# Shaping a minibinder against ribosomal protein L38E

The binder covers a face of Thermoproteota 50S ribosomal protein L38E built mostly from strands. Lysines and arginines crowd this surface, interspersed with tyrosines and aliphatic side chains, and the target's N-terminus forms part of it.

Target: MPKEVKTVEEFLEAAKRASECRVKKSYVYVKTENGVEKRPILKVKARTRRYLYTLKFEDYEKGLEFAKQLKDMVAKGEVCGGNLVVLDKDVEQQLS

Starting binder: DEELFRLFYELFGKGEDINEEGFLKFLEKIKEENGIEELEKFLERLNEIELEMFKDFLEDAEDVIEEIEDEELKRKYYEIKRRFRRFRRRRRRR

The predicted pose of the binder on its target:
């Protein structure tokens, strides 16, 4: 069951209960006076038994900063059952 | 008929990310009586930017789809992906 959370704090509470977390690049398309702009966003997800919690970052660079923190917490075994999946190759390179 | 097009624009065209619930509504509409046949008609109406939006939508939704229990909806999603890829190849040759 998908569920959106609005804050890092809410996401991290879900991540403590999660068996896996995911990092995923997505896009928004913004209509401007000069046409349609494609802008990247970053989503982080925490899979619990009942819900797939999602926190989105409309500021992609802030999303990367958080994803780096999340990766460290996962490596220490603090969240996500120690499991992180980065769903995009370019994002994976940006996090290494 | 026009409802699939309208739903696409309500979900994607406002410059906001499509949430996972919105995607499930879109799939339920395609799953109805005329689903796949209407998919190709829907895709023919999209310009190149809109086709890219639809591609990004499908990629964004894949992990949500893996979590649902509705197996018919999952099969429909993967069929849509296959049909979309075939459609894009044909469109590029025109």
């Amino acid at each position: 069951m998908p569920k959106e959370v609005k804050t890092v704090e809410e996401f991290l509470e879900a991540a403590k209960r999660a068996s896996e977390c995911r990092v995923k690049k997505s896009y928004v398309y913004v209509k401007t006076e000069n046409g349609v702009e494609k802008r990247p966003i970053l989503k982080v997800k925490a899979r619990t038994r009942r819900y797939l919690y999602t926190l989105k970052f409309e500021d992609y660079e802030k999303g990367l900063e958080f994803a780096k923190q999340l990766k460290d917490m996962v490596a220490k075994g603090e969240v996500c059952g120690g499991n992180l999946v980065v769903l995009d190759k370019d994002v994976e390179q940006q996090l290494s | 008929d026009e409802e699939l097009f309208r739903l696409f624009y309500e979900l994607f065209g406002k410059g906001e990310d499509i949430n996972e619930e919105g995607f499930l509504k879109f799939l339920e509409k395609i799953k109805e009586e005329n689903g796949i046949e209407e998919l190709e008609k829907f895709l023919e109406r999209l310009n190149e930017i809109e086709l890219e939006m639809f591609k990004d939508f499908l990629e964004d939704a894949e992990d949500v789809i893996e979590e649902i229990e509705d197996e018919e909806l999952k099969r429909k999603y993967y069929e849509i992906k296959r049909r979309f890829r075939r459609f894009r190849r044909r469109r590029r040759r025109r």

The structures are models, and every effect on binding is predicted from their interfaces rather than measured.

The 94-residue binder meets this face mainly through its acidic fourth helix, with help from the second helix and the loop before it. All mutations are in the binder, and each mutant is built on and compared with the best design so far.

## Glu52 to Ile, Asp56 to Glu

This mutant is much less likely to bind, by the model, which cannot place it reliably. Both original acids pair with target Lys38, and Asp56 also hydrogen-bonds to target Tyr29. Removing one charge and lengthening the other side chain may undo that arrangement.

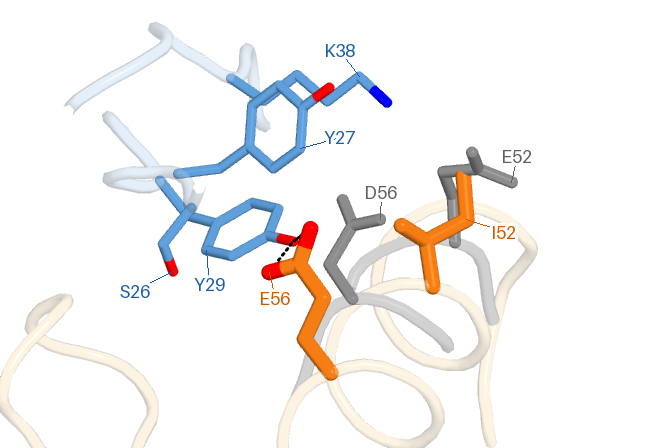
Glu52 to Ile and Asp56 to Glu near target Tyr29 and Lys38, with old side chains gray, new ones orange and target residues blue. Each close-up shows one of several predicted models, with close polar atoms joined by dashes; the discussion ignores those that don't recur across predictions.

## Glu20 to Ser, Glu67 to Asp

Computed binding goes up. Ser20 gives up a salt bridge to target Lys45. The shorter Asp67 loses target Arg22 but keeps Arg47, and it now lies against target Met1, hydrogen-bonding to its backbone. The binder shifts, and this new hold on the N-terminus may explain the gain. Both mutations carry forward.

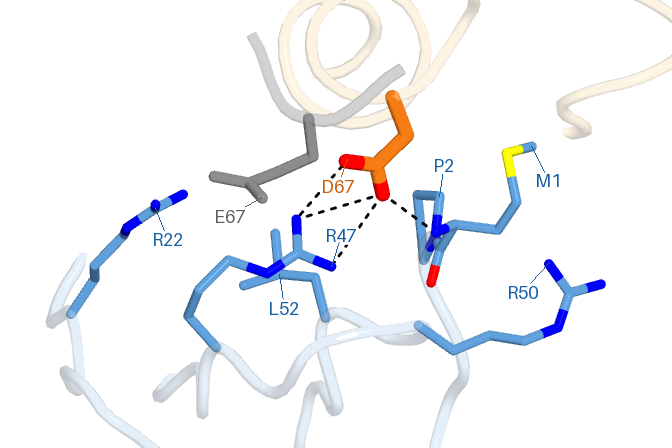
Glu67 to Asp among target Met1, Arg22 and Arg47.

## Tyr9 to Arg, Glu59 to Lys, Asp60 to Arg

Predicted affinity is far lower, and no dependable complex emerges. Tyr9 has no lasting target contact, but Glu59 and Asp60 pair with target Lys24 and Lys43. Reversing their charges probably turns attraction into repulsion.

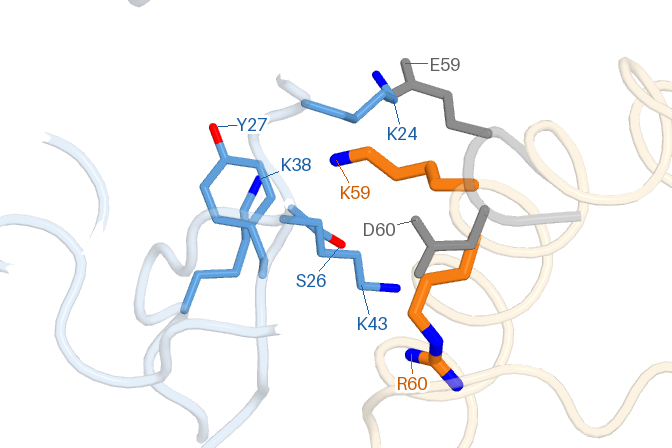
Glu59 to Lys and Asp60 to Arg near target Lys24 and Lys43.

## Glu16 to Ser, Asp17 to Phe, Glu52 to Asp

The mutant is predicted to bind more tightly. Asp17 pairs with target Lys43 but sits near the like-charged Glu4; Phe17 instead rests against target Pro2, Lys3, Glu4 and Thr54. Ser16 adds hydrogen bonds to target Lys43 and Lys56, while Asp52 keeps the bridge to Lys38. Relieving repulsion and covering nonpolar surface plausibly help, though the credit cannot be divided. All three mutations stay.

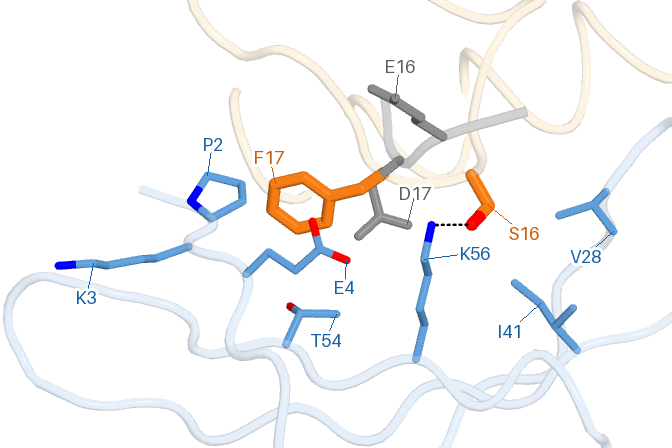
Glu16 to Ser and Asp17 to Phe beside target Pro2, Glu4, Thr54 and Lys56.

## Phe17 to Arg, Asp60 to Leu, Glu66 to Asp

Computed binding falls sharply, with no trustworthy placement. The ring is gone, Leu60 cannot pair with target Lys43, and shortening Glu66 may strain its bridges to target Arg22 and Arg47.

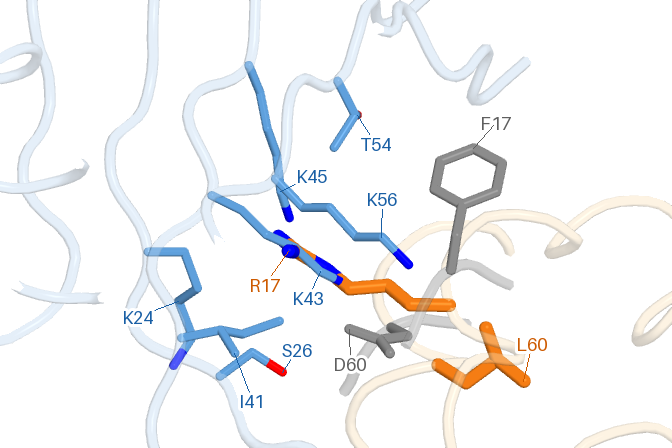
Phe17 to Arg and Asp60 to Leu, overlaid on the earlier pose near target Lys43, Lys45 and Thr54.

## Ser16 to Arg, Phe17 to Lys

This pair scores below the best design so far. Serine's hydrogen bonds and phenylalanine's packing disappear, and neither replacement finds a lasting partner. The basic surface likely discourages a positively charged loop.

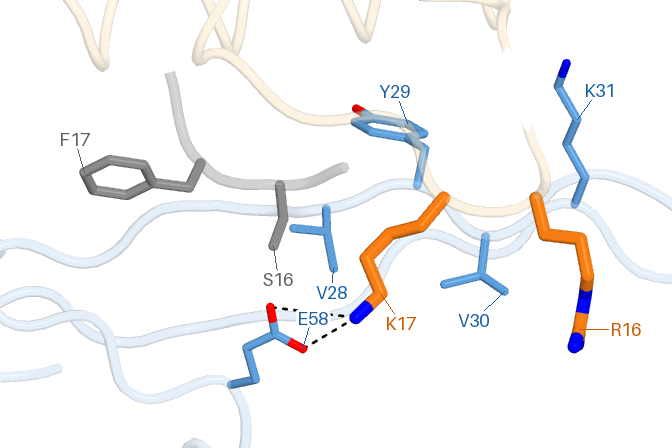
Ser16 to Arg and Phe17 to Lys near target Val28, Tyr29 and Lys31, with the old binder overlaid on the new pose.

## Phe17 to Tyr, Ser20 to Trp, Asp56 to Ala

The model finds this mutant far less likely to bind and leaves its position uncertain. Ala56 cannot hydrogen-bond to target Tyr29, and added bulk at 17 and 20 may crowd the target's N-terminus.

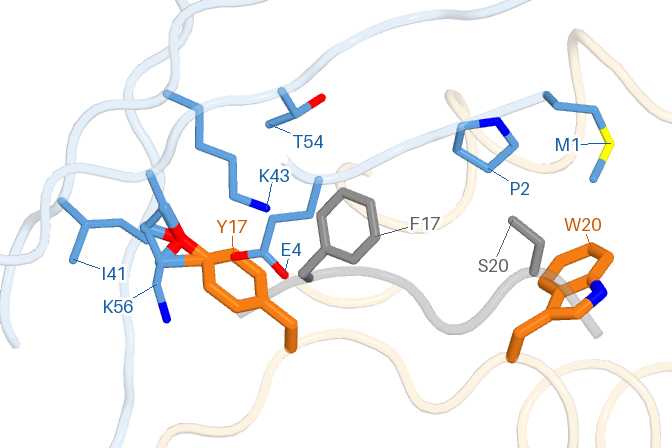
Phe17 to Tyr and Ser20 to Trp near target Met1, Pro2 and Glu4.

## Phe17 to Tyr, Asp67 to Glu

Predicted affinity drops steeply. Glu67 retains target Met1 and Arg47, but the binder shifts, Tyr17 moves over to target Val28 and Lys56, and Ser16 loses its hydrogen bonds. Perhaps the added hydroxyl fits poorly where phenylalanine sits.

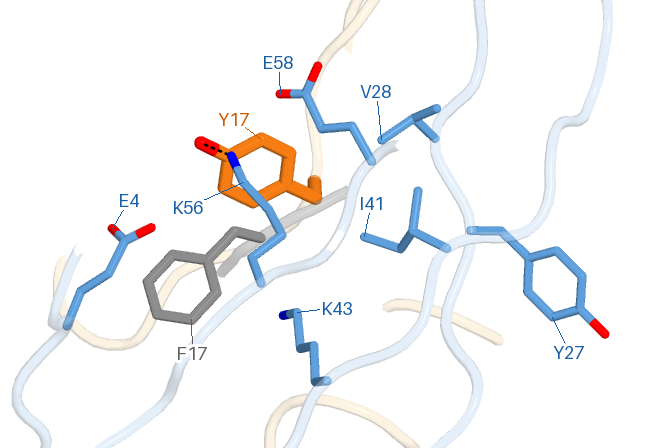
Phe17 to Tyr near target Val28 and Lys56, with the old binder overlaid on the new pose.

## Phe17 to Met, Asp63 to Ala

This mutant is predicted to bind much more weakly, without a credible docked position. Flexible methionine may substitute poorly for a flat ring, while alanine forfeits Asp63's bridge to target Lys45.

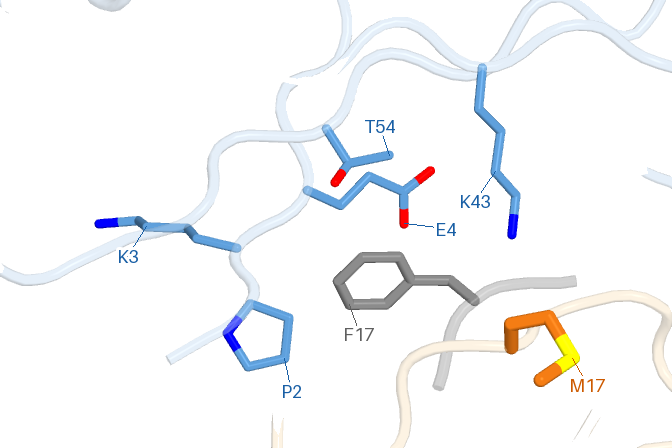
Phe17 to Met beside target Pro2, Glu4 and Thr54.

## Phe17 to Ile, Ile49 to Val, Asp52 to Asn

Computed binding goes down. Ile17 reaches target Glu4, Lys43 and Thr54 but misses Pro2 and Lys3. Val49 preserves contact with target Tyr29 and Val36, while neutral Asn52 trades the Lys38 bridge for Tyr29. Either the lost packing or the lost charge could be responsible.

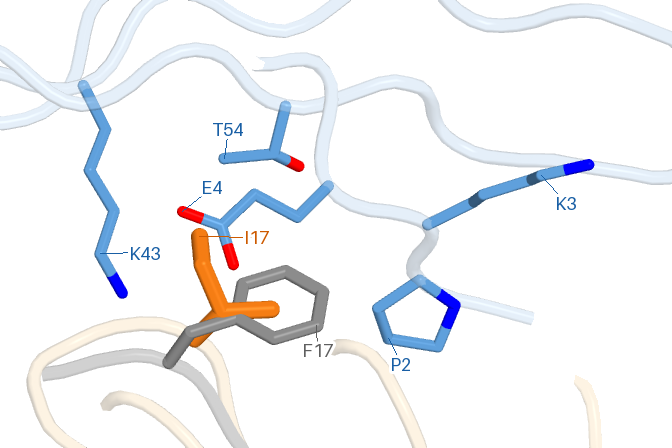
Phe17 to Ile beside target Glu4, Lys43 and Thr54.

## Val64 to Thr, Ile68 to Ala

The mutant scores far below the best design so far. Thr64 still meets target Pro2, though with a more polar side chain, and Ala68 loses only a glancing contact with target Met1. Some polar links elsewhere vanish, but the contacts hardly explain so large a drop.

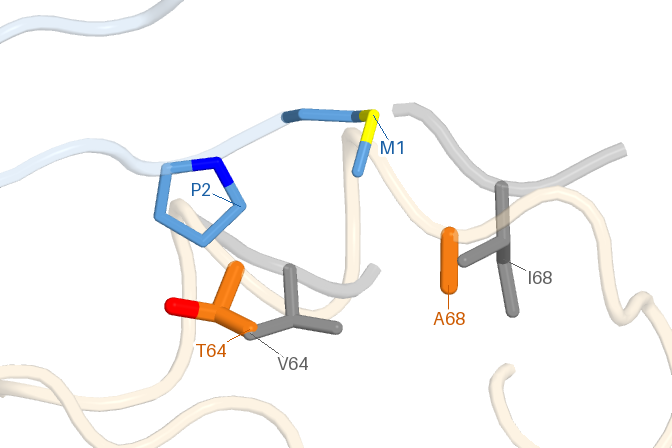
Val64 to Thr and Ile68 to Ala beside target Met1 and Pro2.

## Phe17 to Leu, Glu66 to Phe

Predicted affinity is much lower. The binder shifts, and Leu17 leaves the ring's site, merely grazing target Lys43 and Lys56. Phe66 finds nothing to replace the bridges to target Arg22 and Arg47, so two separate holds appear to loosen.

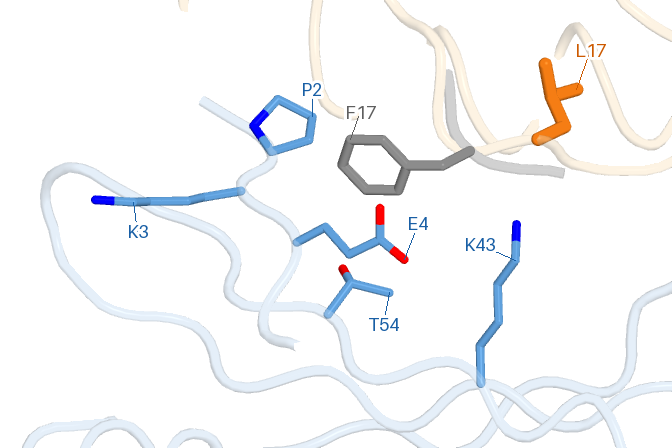
Phe17 to Leu near target Pro2, Lys43 and Thr54.

## Glu59 to Lys, Asp63 to Glu

By the model, binding becomes far less likely. Glu63 keeps target Lys45 and adds Arg22, but Lys59 only brushes its former partner, target Lys24, and Ser16's hydrogen bonds are lost. The charge reversal is the likelier cause.

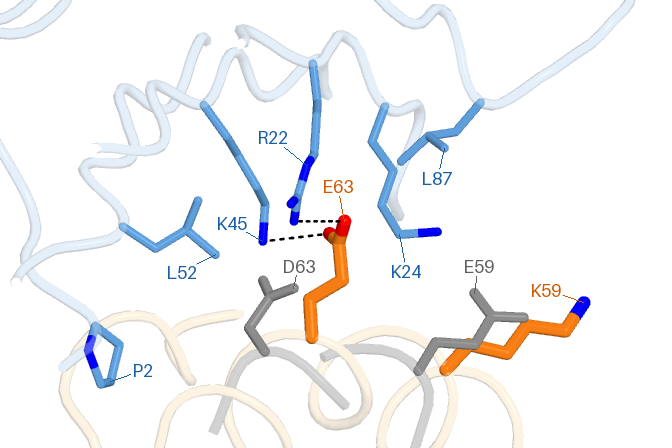
Glu59 to Lys and Asp63 to Glu near target Arg22, Lys24 and Lys45.

## Gly15 to Asn, Asp60 to Glu

Predicted affinity is higher. Glu60 lies along target Lys43 and pairs with both it and Lys45, apparently using its extra reach. Asn15 makes a backbone hydrogen bond with target Lys56 that glycine lacks, while Ser16 exchanges Lys56 for the backbone of target Tyr27. Both mutations are kept.

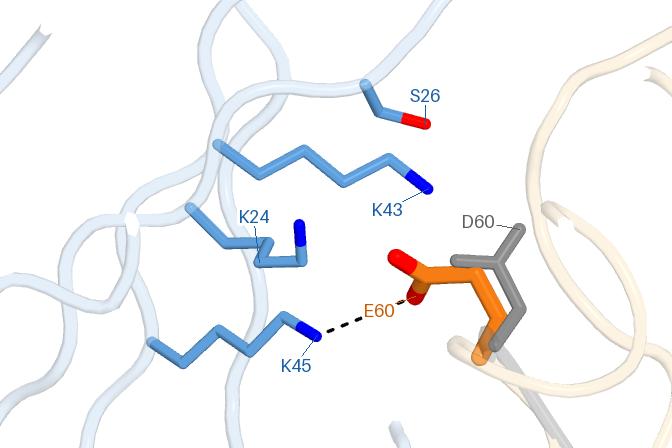
Asp60 to Glu beside target Lys43 and Lys45.

## Phe17 to Tyr, Ile68 to Phe

Computed binding goes down a long way. Of the ring's target partners, Tyr17 retains only Glu4, and both position 68 and Val64 lose touch with target Met1. The grip on the N-terminus seems to slacken.

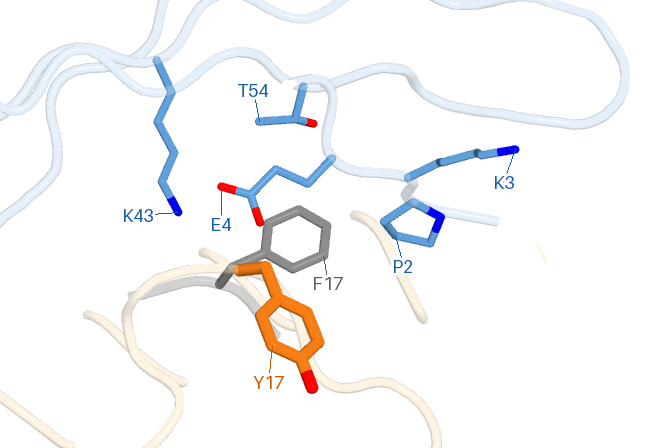
Phe17 to Tyr near target Pro2, Glu4 and Thr54.

## Phe17 to Asn, Glu59 to Asp

The mutant is predicted to bind more weakly. Asn17 replaces the ring's packing with hydrogen bonds to target Glu4 and Lys43, and Asp59 appears too short to hold target Lys24.

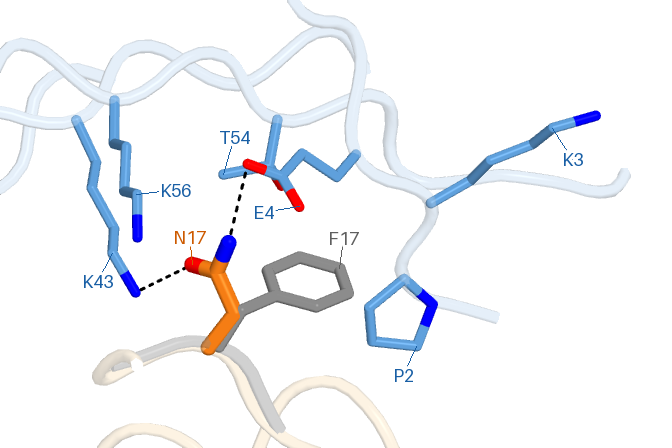
Phe17 to Asn beside target Glu4 and Lys43.

## What this target wants

The best design overall carries Asn15, Ser16, Phe17, Ser20, Asp52, Glu60 and Asp67. Its modelled interface is confident, and its predicted binding is far stronger than the starting binder's.

Final binder: DEELFRLFYELFGKNSFINSEGFLKFLEKIKEENGIEELEKFLERLNEIELDMFKDFLEEAEDVIEDIEDEELKRKYYEIKRRFRRFRRRRRRR

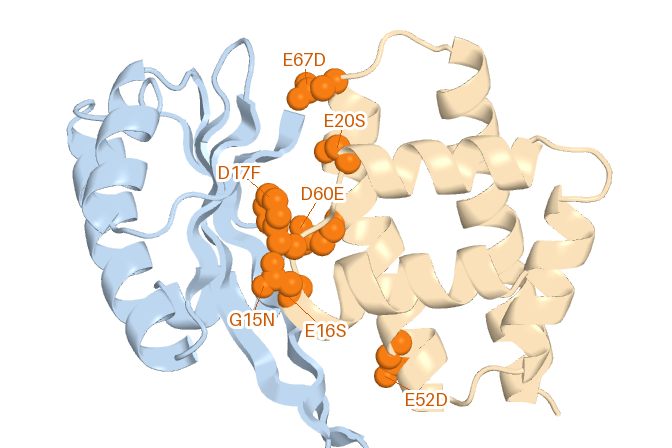
The final complex, target pale blue and binder pale orange, with side chains that differ from the start as orange spheres.

The predictions favor acids along the binder's fourth helix, each matched in length to its target partners: Asp52 for Lys38, Glu59 for Lys24, Glu60 for Lys43 and Lys45, Asp63 for Lys45, Glu66 for Arg22 and Arg47, and Asp67 for Arg47 and the Met1 backbone. Binder Asp56 supplies a hydrogen bond to target Tyr29.

They also favor nonpolar cover: binder Phe17, Ile18 and Val64 around the target's N-terminus, and Ile49 and Met53 against target Tyr29. Small polar residues at binder positions 15 and 16 provide hydrogen bonds to the target's strands.

The changes to avoid, by the model, are adding positive charge at this interface, removing the paired acids and replacing Phe17, even with tyrosine. Every mutant that lost that phenylalanine scores lower, though each carries other mutations too, so these preferences remain inferences from combinations.